User: The target is a bacterial DUF4258 domain-containing protein: MKCSQYFLSTRQRPDRQAIALEWIEEVVDHPEHRLHQSDGRLRLWARVPQAEGRWLRVVLLEDGETVHNAFFDRSFRP

The starting antibody Fv is: VH: QVQLQQSGAELVRPGTSVKMSCKAAGYRFTHHPVGWIKQRPGHGLEWIGDILPLFDVINYNEKFKVKATLTADTSSVTAYMQLSSLTSEDSAIYYCTRGPPAIGGYWGQGTLVTVSA VL: DIVMTQSPSSLAMSVGQKVTLSCKSSQSLFFSKSQRKYLAWYQQKPGQSPKMLVYFASTRESGVPDRFIGSGSGTDFTLTISSVQAEDLADYFCQQGYSSPYTFGAGTKLELK

Predicted starting complex, target first:
């Protein structure tokens, strides 16, 4: 799994440390929903059973591989 | 089952260094931070730092940034902590932990370090 | 650094009594984006590693008896043992998981009369 410096720096937040890297990989490998951003980044979503079925958003850089951001998206409506 | 097996007790002289190990099993080692905790009688518990093996990213308590060096070896599934320039203040039990601070409950059995002239 | 203050420093109790241990932080441990309180409680019996009892202030770790009840908000947290048992003889520590360095309280020693 590749990640950006922004991802690494934000993991010190307590809400981000609680997000297991396995969950991020699962979203990247088996997204339930996808959206291309105008800047070339990719948004991916999937439910996380281990986290009460909450929607986890993963943002990839334009290379489609590098994890830039990951957080539970409370506003996401599929 | 998650297991953290720490190296044995160390009796060392002041001014030397010591390197202790924490061998992990039962989980995906690269994906979880390994934390280190110092326990000294009368001084309670102190968080030293952690290492996330997947990215080799280390976060230190500034108090320990010069004293401690954290490393991880994915091939041996082992995290290490080296303590340098040992003094009597470094005599303590040192624990490794798995997972984010204050969320995961997995602790090694501890490594006793005794610094004696 | 977030300072964690525990009280009392030691406490002697009889089996069956209710015990309340206090942990206060020098700043709030509530993170609004997660709605979580980043406070954990640990039990350490003589000669053993600490064992987590509670995380997120009030969530009991798997296998921990129901008599251990964590509560609190903001800067003020408690661990209540509703009916103390002989095996509860231990030191009890709180730890904040809000920001680095992840500091501990000095502990409360629980002794049985």
């Amino acid at each position: 799994m590749k990640c950006s410096q922004y991802f690494l720096s934000t993991r010190q937040r307590p809400d981000r440390q609680a997000i297991a890297l396995e969950w991020i990989e699962e979203v990247v490998d088996h997204p339930e929903h996808r959206l291309h951003q105008s800047d070339g980044r990719l948004r991916l979503w999937a439910r996380v059973p281990q986290a009460e079925g909450r929607w986890l958003r993963v943002v990839l850089l334009e290379d489609g591989e590098t994890v830039h951001n990951a957080f539970f998206d409370r506003s996401f409506r599929p | 089952q998650v297991q953290l097996q720490q190296s044995g007790a160390e009796l060392v002289r002041p001014g030397t260094s010591v390197k202790m190990s924490c061998k992990a099993a039962g989980y995906r080692f690269t994906h979880h931070p390994v934390g280190w905790i110092k326990q000294r009688p009368g001084h309670g518990l102190e968080w030293i730092g952690d290492i996330l093996p997947l990215f080799d990213v280390i976060n230190y308590n500034e108090k320990f940034k010069v004293k401690a060096t954290l490393t991880a070896d994915t091939s041996s599934v082992t995290a290490y902590m080296q303590l340098s320039s040992l003094t009597s203040e470094d005599s303590a039990i040192y624990y490794c932990t798995r997972g984010p601070p204050a969320i995961g409950g997995y602790w090694g059995q501890g490594t006793l370090v005794t610094v004696s002239a | 650094d977030i300072v964690m203050t525990q009280s009392p420093s030691s406490l002697a109790m009889s089996v069956g009594q209710k015990v309340t241990l206090s942990c206060k932080s020098s700043q709030s441990l509530f993170f609004s984006k997660s709605q979580r309180k980043y406070l954990a409680w640990y039990q350490q019996k003589p000669g053993q590693s600490p064992k987590m009892l509670v995380y997120f202030a009030s969530t009991r770790e798997s296998g921990v008896p129901d008599r251990f009840i964590g509560s609190g908000s903001g800067t003020d947290f408690t661990l209540t043992i509703s009916s103390v048992q002989a095996e509860d003889l231990a030191d009890y520590f709180c730890q904040q998981g809000y920001s680095s360095p992840y500091t501990f309280g000095a502990g409360t020693k629980l002794e049985l009369k």

Where do they meet?

Reply: Every verdict on binding comes from a predicted interface, so structures and outcomes are computed, not measured. Numbering runs sequentially along each chain, without an antibody scheme.

Heavy-chain Arg28, His31 and His32 gather around the target's helical Leu21, Glu22 and Glu25, while heavy-chain Phe55 covers target Met1, Cys3 and Leu8. CDR-H3 meets target Gln17 and Ala18. CDR-L1 lies along target Arg13, Pro14 and Asp15 and reaches Glu52 and Arg54.

User: Would light-chain serine 34 to aspartate be an affinity-maturing mutation?

Reply: Yes, it is predicted to mature affinity, and this mutant becomes the current lead. Ser34 in CDR-L1 only grazes target Asp15, whereas aspartate rests against it. Light-chain Tyr38 also gains a hydrogen bond to the target's Pro14 backbone. Two acids would normally repel, so the benefit may come from how the loop settles.

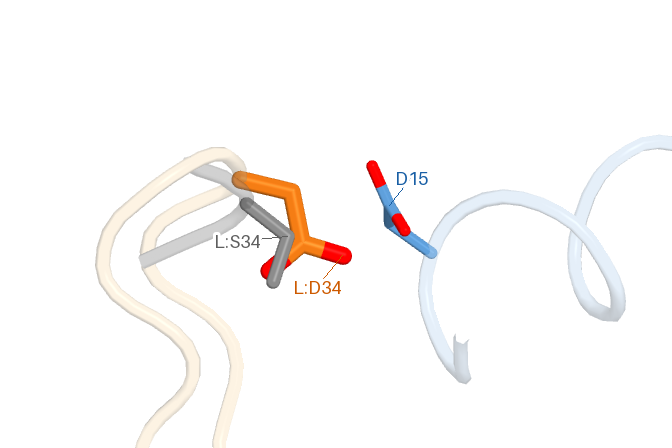
Light-chain serine 34 to aspartate beside target Asp15, with the old side chain gray, the new one orange and the target blue. Here and below, any dashes link polar atoms that lie close in one sampled model; a bond that most other predictions lack is treated as absent in the text.

User: Would a heavy-chain phenylalanine 55 to leucine mutant lose its grip?

Reply: Yes, its predicted grip loosens sharply, and the current lead stays. The CDR-H2 ring covers a hydrophobic patch of target Met1, Cys3 and Leu8. The mutant cannot be placed reliably, perhaps because leucine lacks that broad, flat surface.

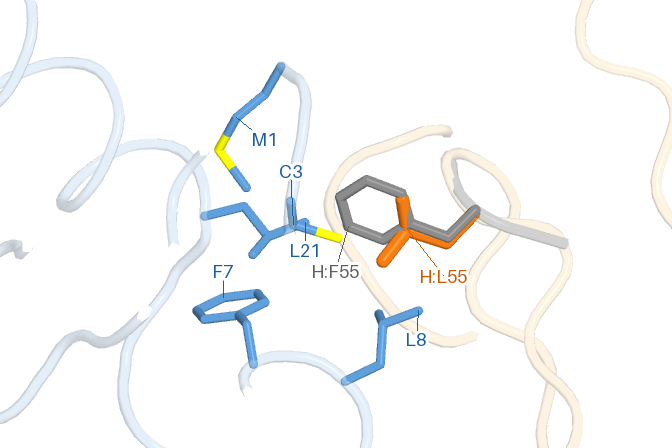
Heavy-chain phenylalanine 55 to leucine, overlaid on the earlier pose near target Met1, Cys3 and Leu8.

User: Is heavy-chain histidine 31 to arginine favourable for binding?

Reply: No, it is predicted to be strongly unfavourable and is dropped. His31 in CDR-H1 nestles against target Leu21, Glu22 and Glu25, hydrogen-bonding to the last. Arginine would seem to suit those acids, yet no dependable arrangement emerges, suggesting that ring shape matters more here than positive charge.

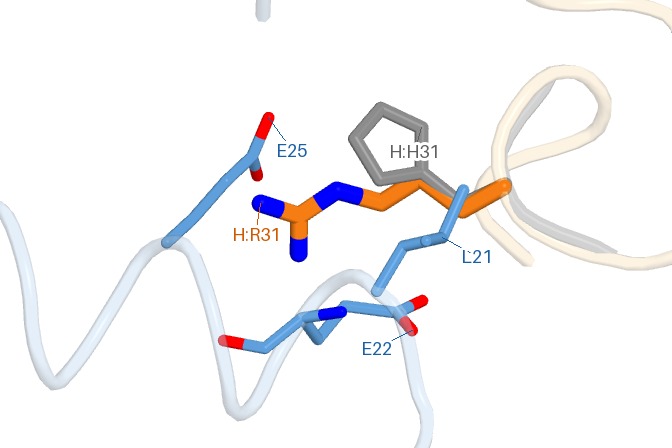
Heavy-chain histidine 31 to arginine, overlaid on the earlier pose near target Leu21, Glu22 and Glu25.

User: Predict the consequence of light-chain tyrosine 38 to tryptophan for target engagement.

Reply: Weaker engagement is expected, so tyrosine stays. Tyr38 in CDR-L1 presses against target Pro14 and hydrogen-bonds to its backbone. Tryptophan keeps the packing and reaches target Ala18, but loses the bond, which the extra contact apparently cannot replace.

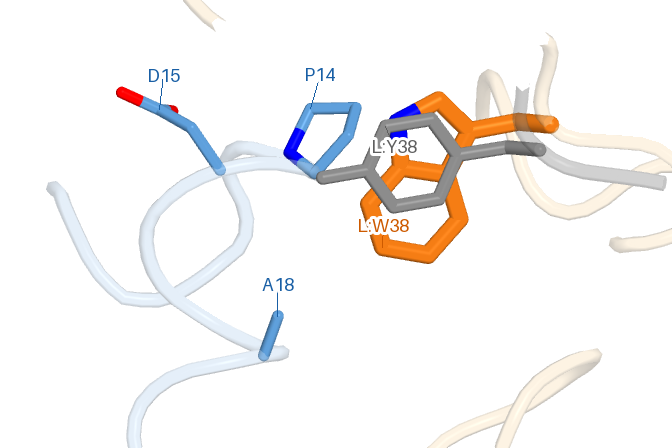
Light-chain tyrosine 38 to tryptophan, with target Pro14, Asp15 and Ala18.

User: Would light-chain tyrosine 38 to histidine mature affinity?

Reply: No, predicted affinity erodes severely, and the current lead stands. The mutant has no trustworthy bound position. Histidine can form hydrogen bonds, but may be too short to reach the target's Pro14 backbone as tyrosine does.

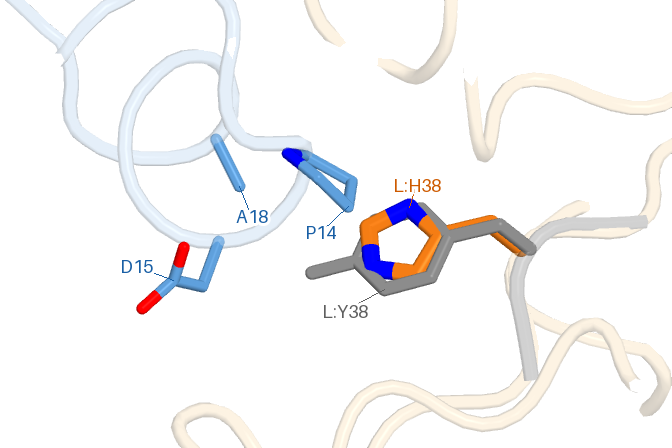
Light-chain tyrosine 38 to histidine, overlaid on the earlier pose near target Pro14, Asp15 and Ala18.

User: Would light-chain tyrosine 38 to glycine loosen the grip?

Reply: Yes, the modelled grip loosens greatly, so it is not kept. Glycine removes the whole side chain that meets target Pro14 and may make the loop more flexible. Where this mutant sits is uncertain.

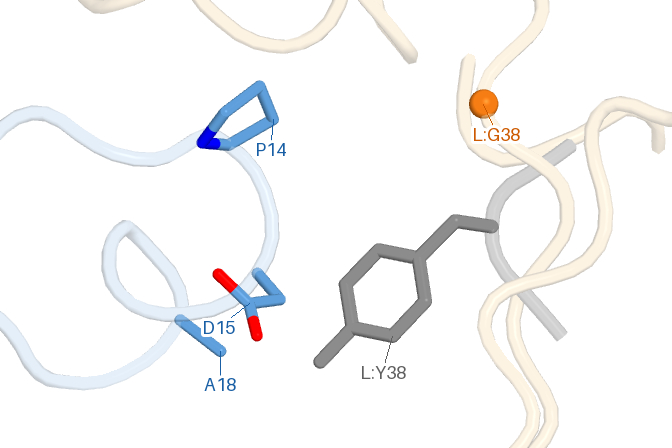
Light-chain tyrosine 38 to glycine, with target Pro14, Asp15 and Ala18.

User: Is heavy-chain proline 100 to glutamine a favourable mutation?

Reply: No, it is computed to be unfavourable, and proline stays. Pro100 in CDR-H3 leans on target Gln17. Glutamine keeps that contact, adds target Ala18 and hydrogen-bonds to its backbone. These contacts do not explain the decline, though proline's rigidity may help shape the loop.

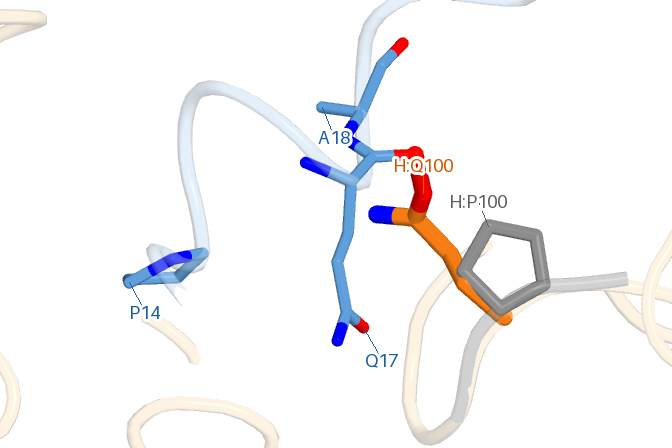
Heavy-chain proline 100 to glutamine, with target Pro14, Gln17 and Ala18.

User: What does light-chain tyrosine 38 to valine do to engagement?

Reply: Much weaker engagement is predicted, leaving the current lead unchanged. No convincing complex emerges. Valine has neither tyrosine's ring to cover target Pro14 nor its hydroxyl. Tryptophan is the mildest of these substitutions, suggesting that a large aromatic surface matters.

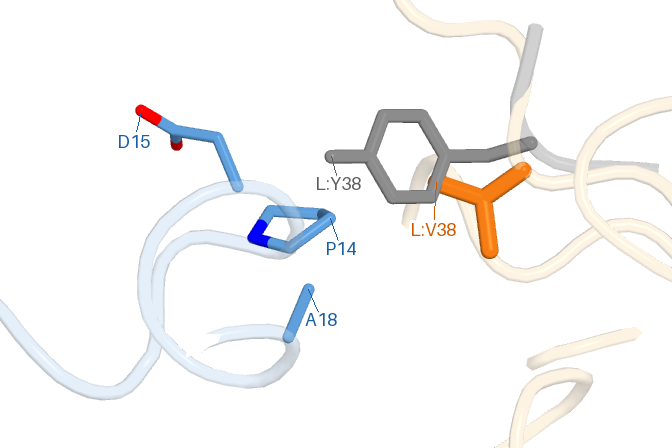
Light-chain tyrosine 38 to valine, with target Pro14, Asp15 and Ala18.

User: Would light-chain tyrosine 98 to aspartate count as affinity-maturing?

Reply: No, computed affinity erodes steeply, and tyrosine is retained. Tyr98 in CDR-L3 only brushes target Pro14, yet the mutant has no reliable placement. So slight a contact cannot explain the loss. The ring may support neighbouring loops, or a charge may be poorly tolerated there.

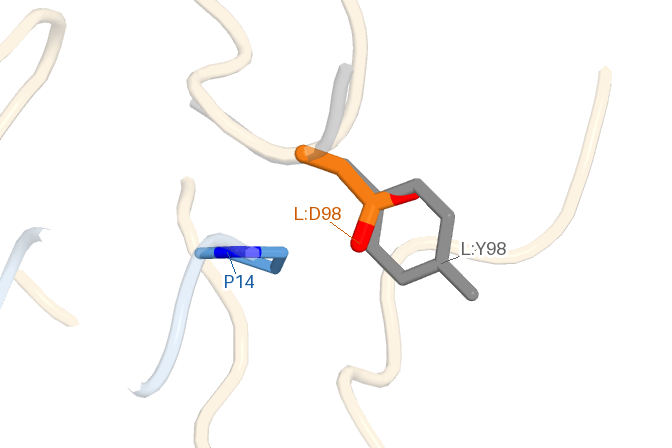
Light-chain tyrosine 98 to aspartate, overlaid on the earlier pose near target Pro14.

User: Would a heavy-chain histidine 31 to tyrosine mutant lose grip?

Reply: No, its predicted grip tightens, and it becomes the current lead, keeping light-chain Asp34. Like histidine, tyrosine lies against target Leu21, Glu22 and Glu25 and hydrogen-bonds to Glu25. The partners are unchanged, so the larger ring may simply fit this helix better, with a flat shape that flexible arginine cannot match.

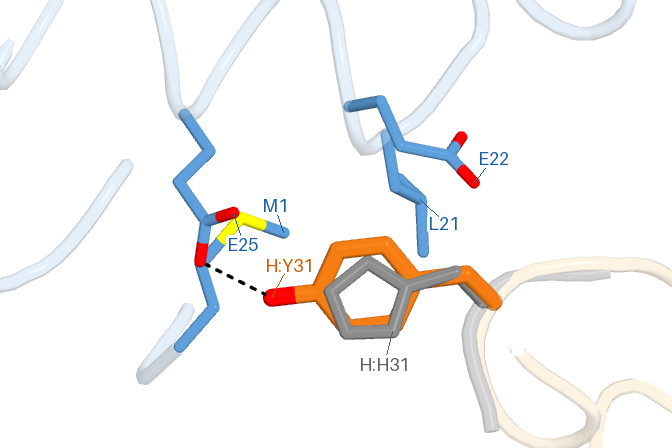
Heavy-chain histidine 31 to tyrosine, with target Met1, Leu21, Glu22 and Glu25.

User: Does heavy-chain isoleucine 103 to valine favour binding?

Reply: No, the prediction is unfavourable, so isoleucine stays. Ile103 in CDR-H3 sits against target Ala18, while valine makes no lasting target contact. Being one carbon smaller probably leaves it short of alanine's methyl group.

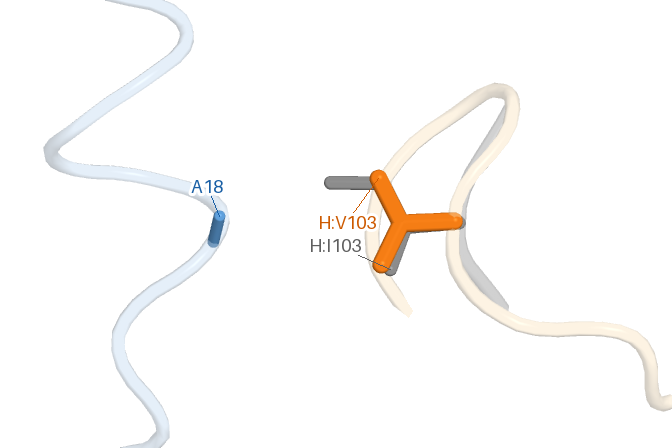
Heavy-chain isoleucine 103 to valine, with target Ala18.

User: Predict how light-chain arginine 36 to glutamine affects engagement.

Reply: Engagement is expected to weaken, and the current lead holds. Arg36 in CDR-L1 forms a salt bridge with target Glu52 and lies against target Arg54 despite their like charges. Glutamine loses the bridge and hardly reaches Arg54, and a backbone hydrogen bond from light-chain Asp34 to Arg54 disappears. Together, these losses seem to outweigh any relief from repulsion.

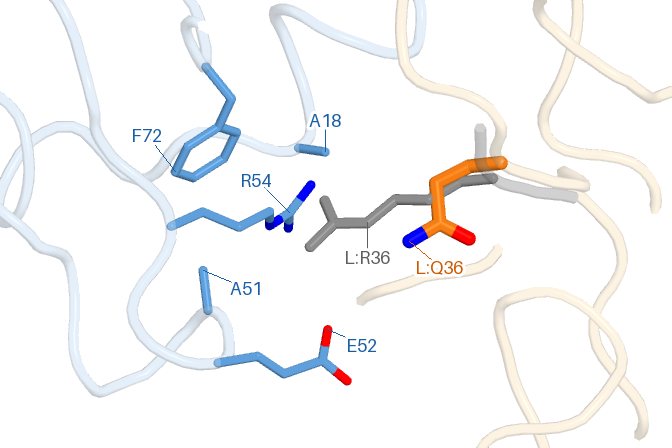
Light-chain arginine 36 to glutamine, with target residues including Glu52 and Arg54.

User: Would heavy-chain glycine 105 to phenylalanine mature affinity?

Reply: Yes, modelled affinity improves, and the mutation joins the current lead. Neither residue at this CDR-H3 position touches the target consistently, so the effect looks indirect, perhaps a reshaped loop. Heavy-chain Ala102 gains contact with target Pro14 and a backbone hydrogen bond to target Gln17, and heavy-chain Tyr31 reaches target Met1.

Meanwhile, light-chain Asp34 loses its backbone bond to target Arg54, light-chain Gln35 leaves target Arg74, and light-chain Arg36 loses its salt bridge to target Glu52. That bridge therefore seems dispensable in this arrangement.

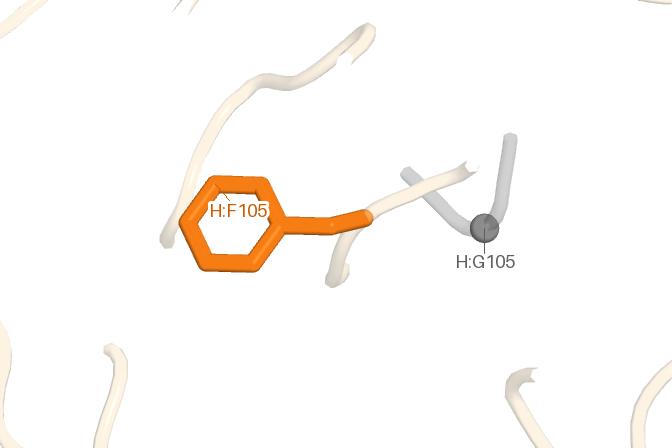
Heavy-chain glycine 105 to phenylalanine, with the old binder overlaid on the new pose.

User: Would heavy-chain arginine 28 to tyrosine cost the antibody grip?

Reply: Yes, the computed grip becomes far looser, so arginine stays. Arg28 in CDR-H1 forms a salt bridge with target Glu25. Tyrosine rests on target Glu22 instead, and neutral packing appears a poor substitute for charge pairing at this position.

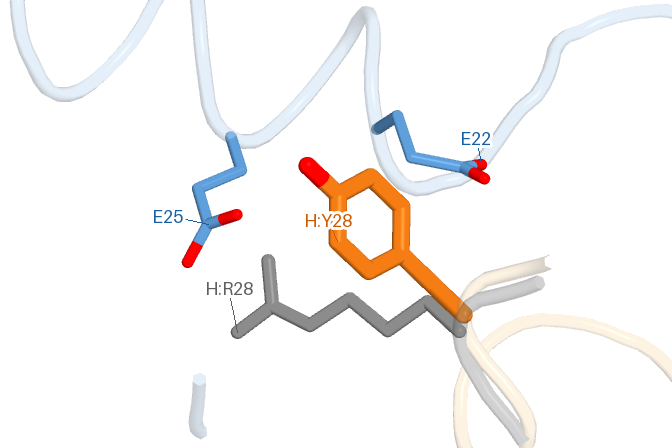
Heavy-chain arginine 28 to tyrosine, with target Glu22 and Glu25.

User: Is light-chain phenylalanine 31 to valine favourable for binding?

Reply: It is predicted to be about neutral and is not carried forward. In the current lead, Phe31 in CDR-L1 covers target Pro14 and Asp15. Valine keeps only Asp15, and light-chain Tyr38 loses its hydrogen bond, which by now goes to the target's Asp15 backbone. The contacts do not explain why these losses cost so little.

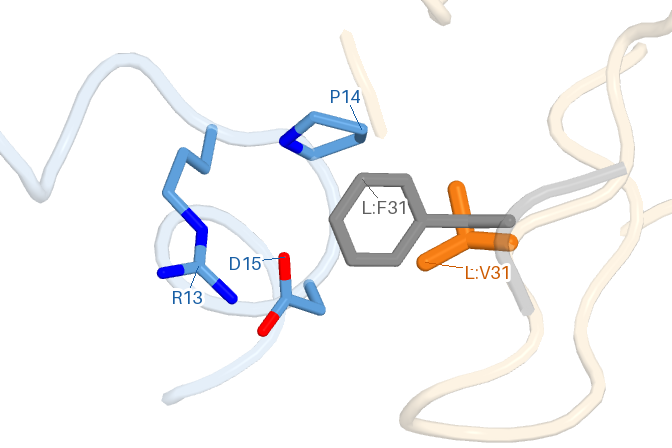
Light-chain phenylalanine 31 to valine, with target Arg13, Pro14 and Asp15.

User: What consequence does light-chain lysine 33 to tyrosine have for engagement?

Reply: Essentially no change is predicted, so the current lead remains. Lys33 in CDR-L1 skims target Arg13, and tyrosine skims both Arg13 and Asp15. The position is probably too peripheral for this swap to matter.

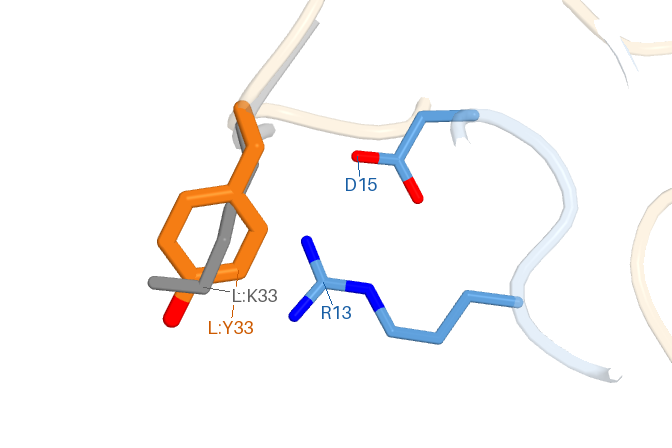
Light-chain lysine 33 to tyrosine, with target Arg13 and Asp15.

User: Which design is best overall?

Reply: It combines light-chain serine 34 to aspartate, heavy-chain histidine 31 to tyrosine and heavy-chain glycine 105 to phenylalanine. Its predicted binding is far better than the starting design's, and its interface is confidently modelled.

Its sequence is: VH: QVQLQQSGAELVRPGTSVKMSCKAAGYRFTYHPVGWIKQRPGHGLEWIGDILPLFDVINYNEKFKVKATLTADTSSVTAYMQLSSLTSEDSAIYYCTRGPPAIGFYWGQGTLVTVSA VL: DIVMTQSPSSLAMSVGQKVTLSCKSSQSLFFSKDQRKYLAWYQQKPGQSPKMLVYFASTRESGVPDRFIGSGSGTDFTLTISSVQAEDLADYFCQQGYSSPYTFGAGTKLELK

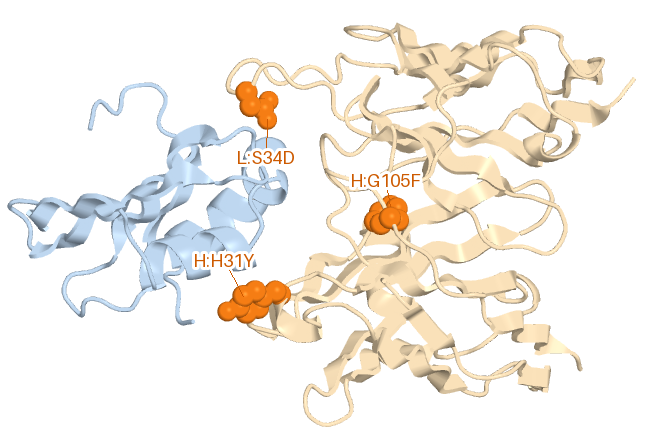
The whole final complex, with the target pale blue, the antibody pale orange and the mutated side chains as orange spheres.

User: What does this target want from a binder?

Reply: On the heavy chain, the predictions favour positively charged Arg28 opposite target Glu25, a hydrogen-bonding Tyr31 ring along the same helix, and aromatic Phe55 over target Met1, Cys3 and Leu8. In CDR-H3 they favour rigid Pro100 by target Gln17, hydrophobic Ile103 reaching target Ala18, and bulky Phe105 away from direct contact.

On the light chain, they favour Tyr38 and Tyr98 near target Pro14 and Asp34 beside target Asp15. Arg36 is preferred to glutamine, at least before heavy-chain Phe105 arrives, while light-chain positions 31 and 33 tolerate valine and tyrosine respectively.

They argue against shrinking the key aromatic or aliphatic side chains, giving up the salt bridge to target Glu25, or assuming that a complementary charge or an extra contact must improve the fit.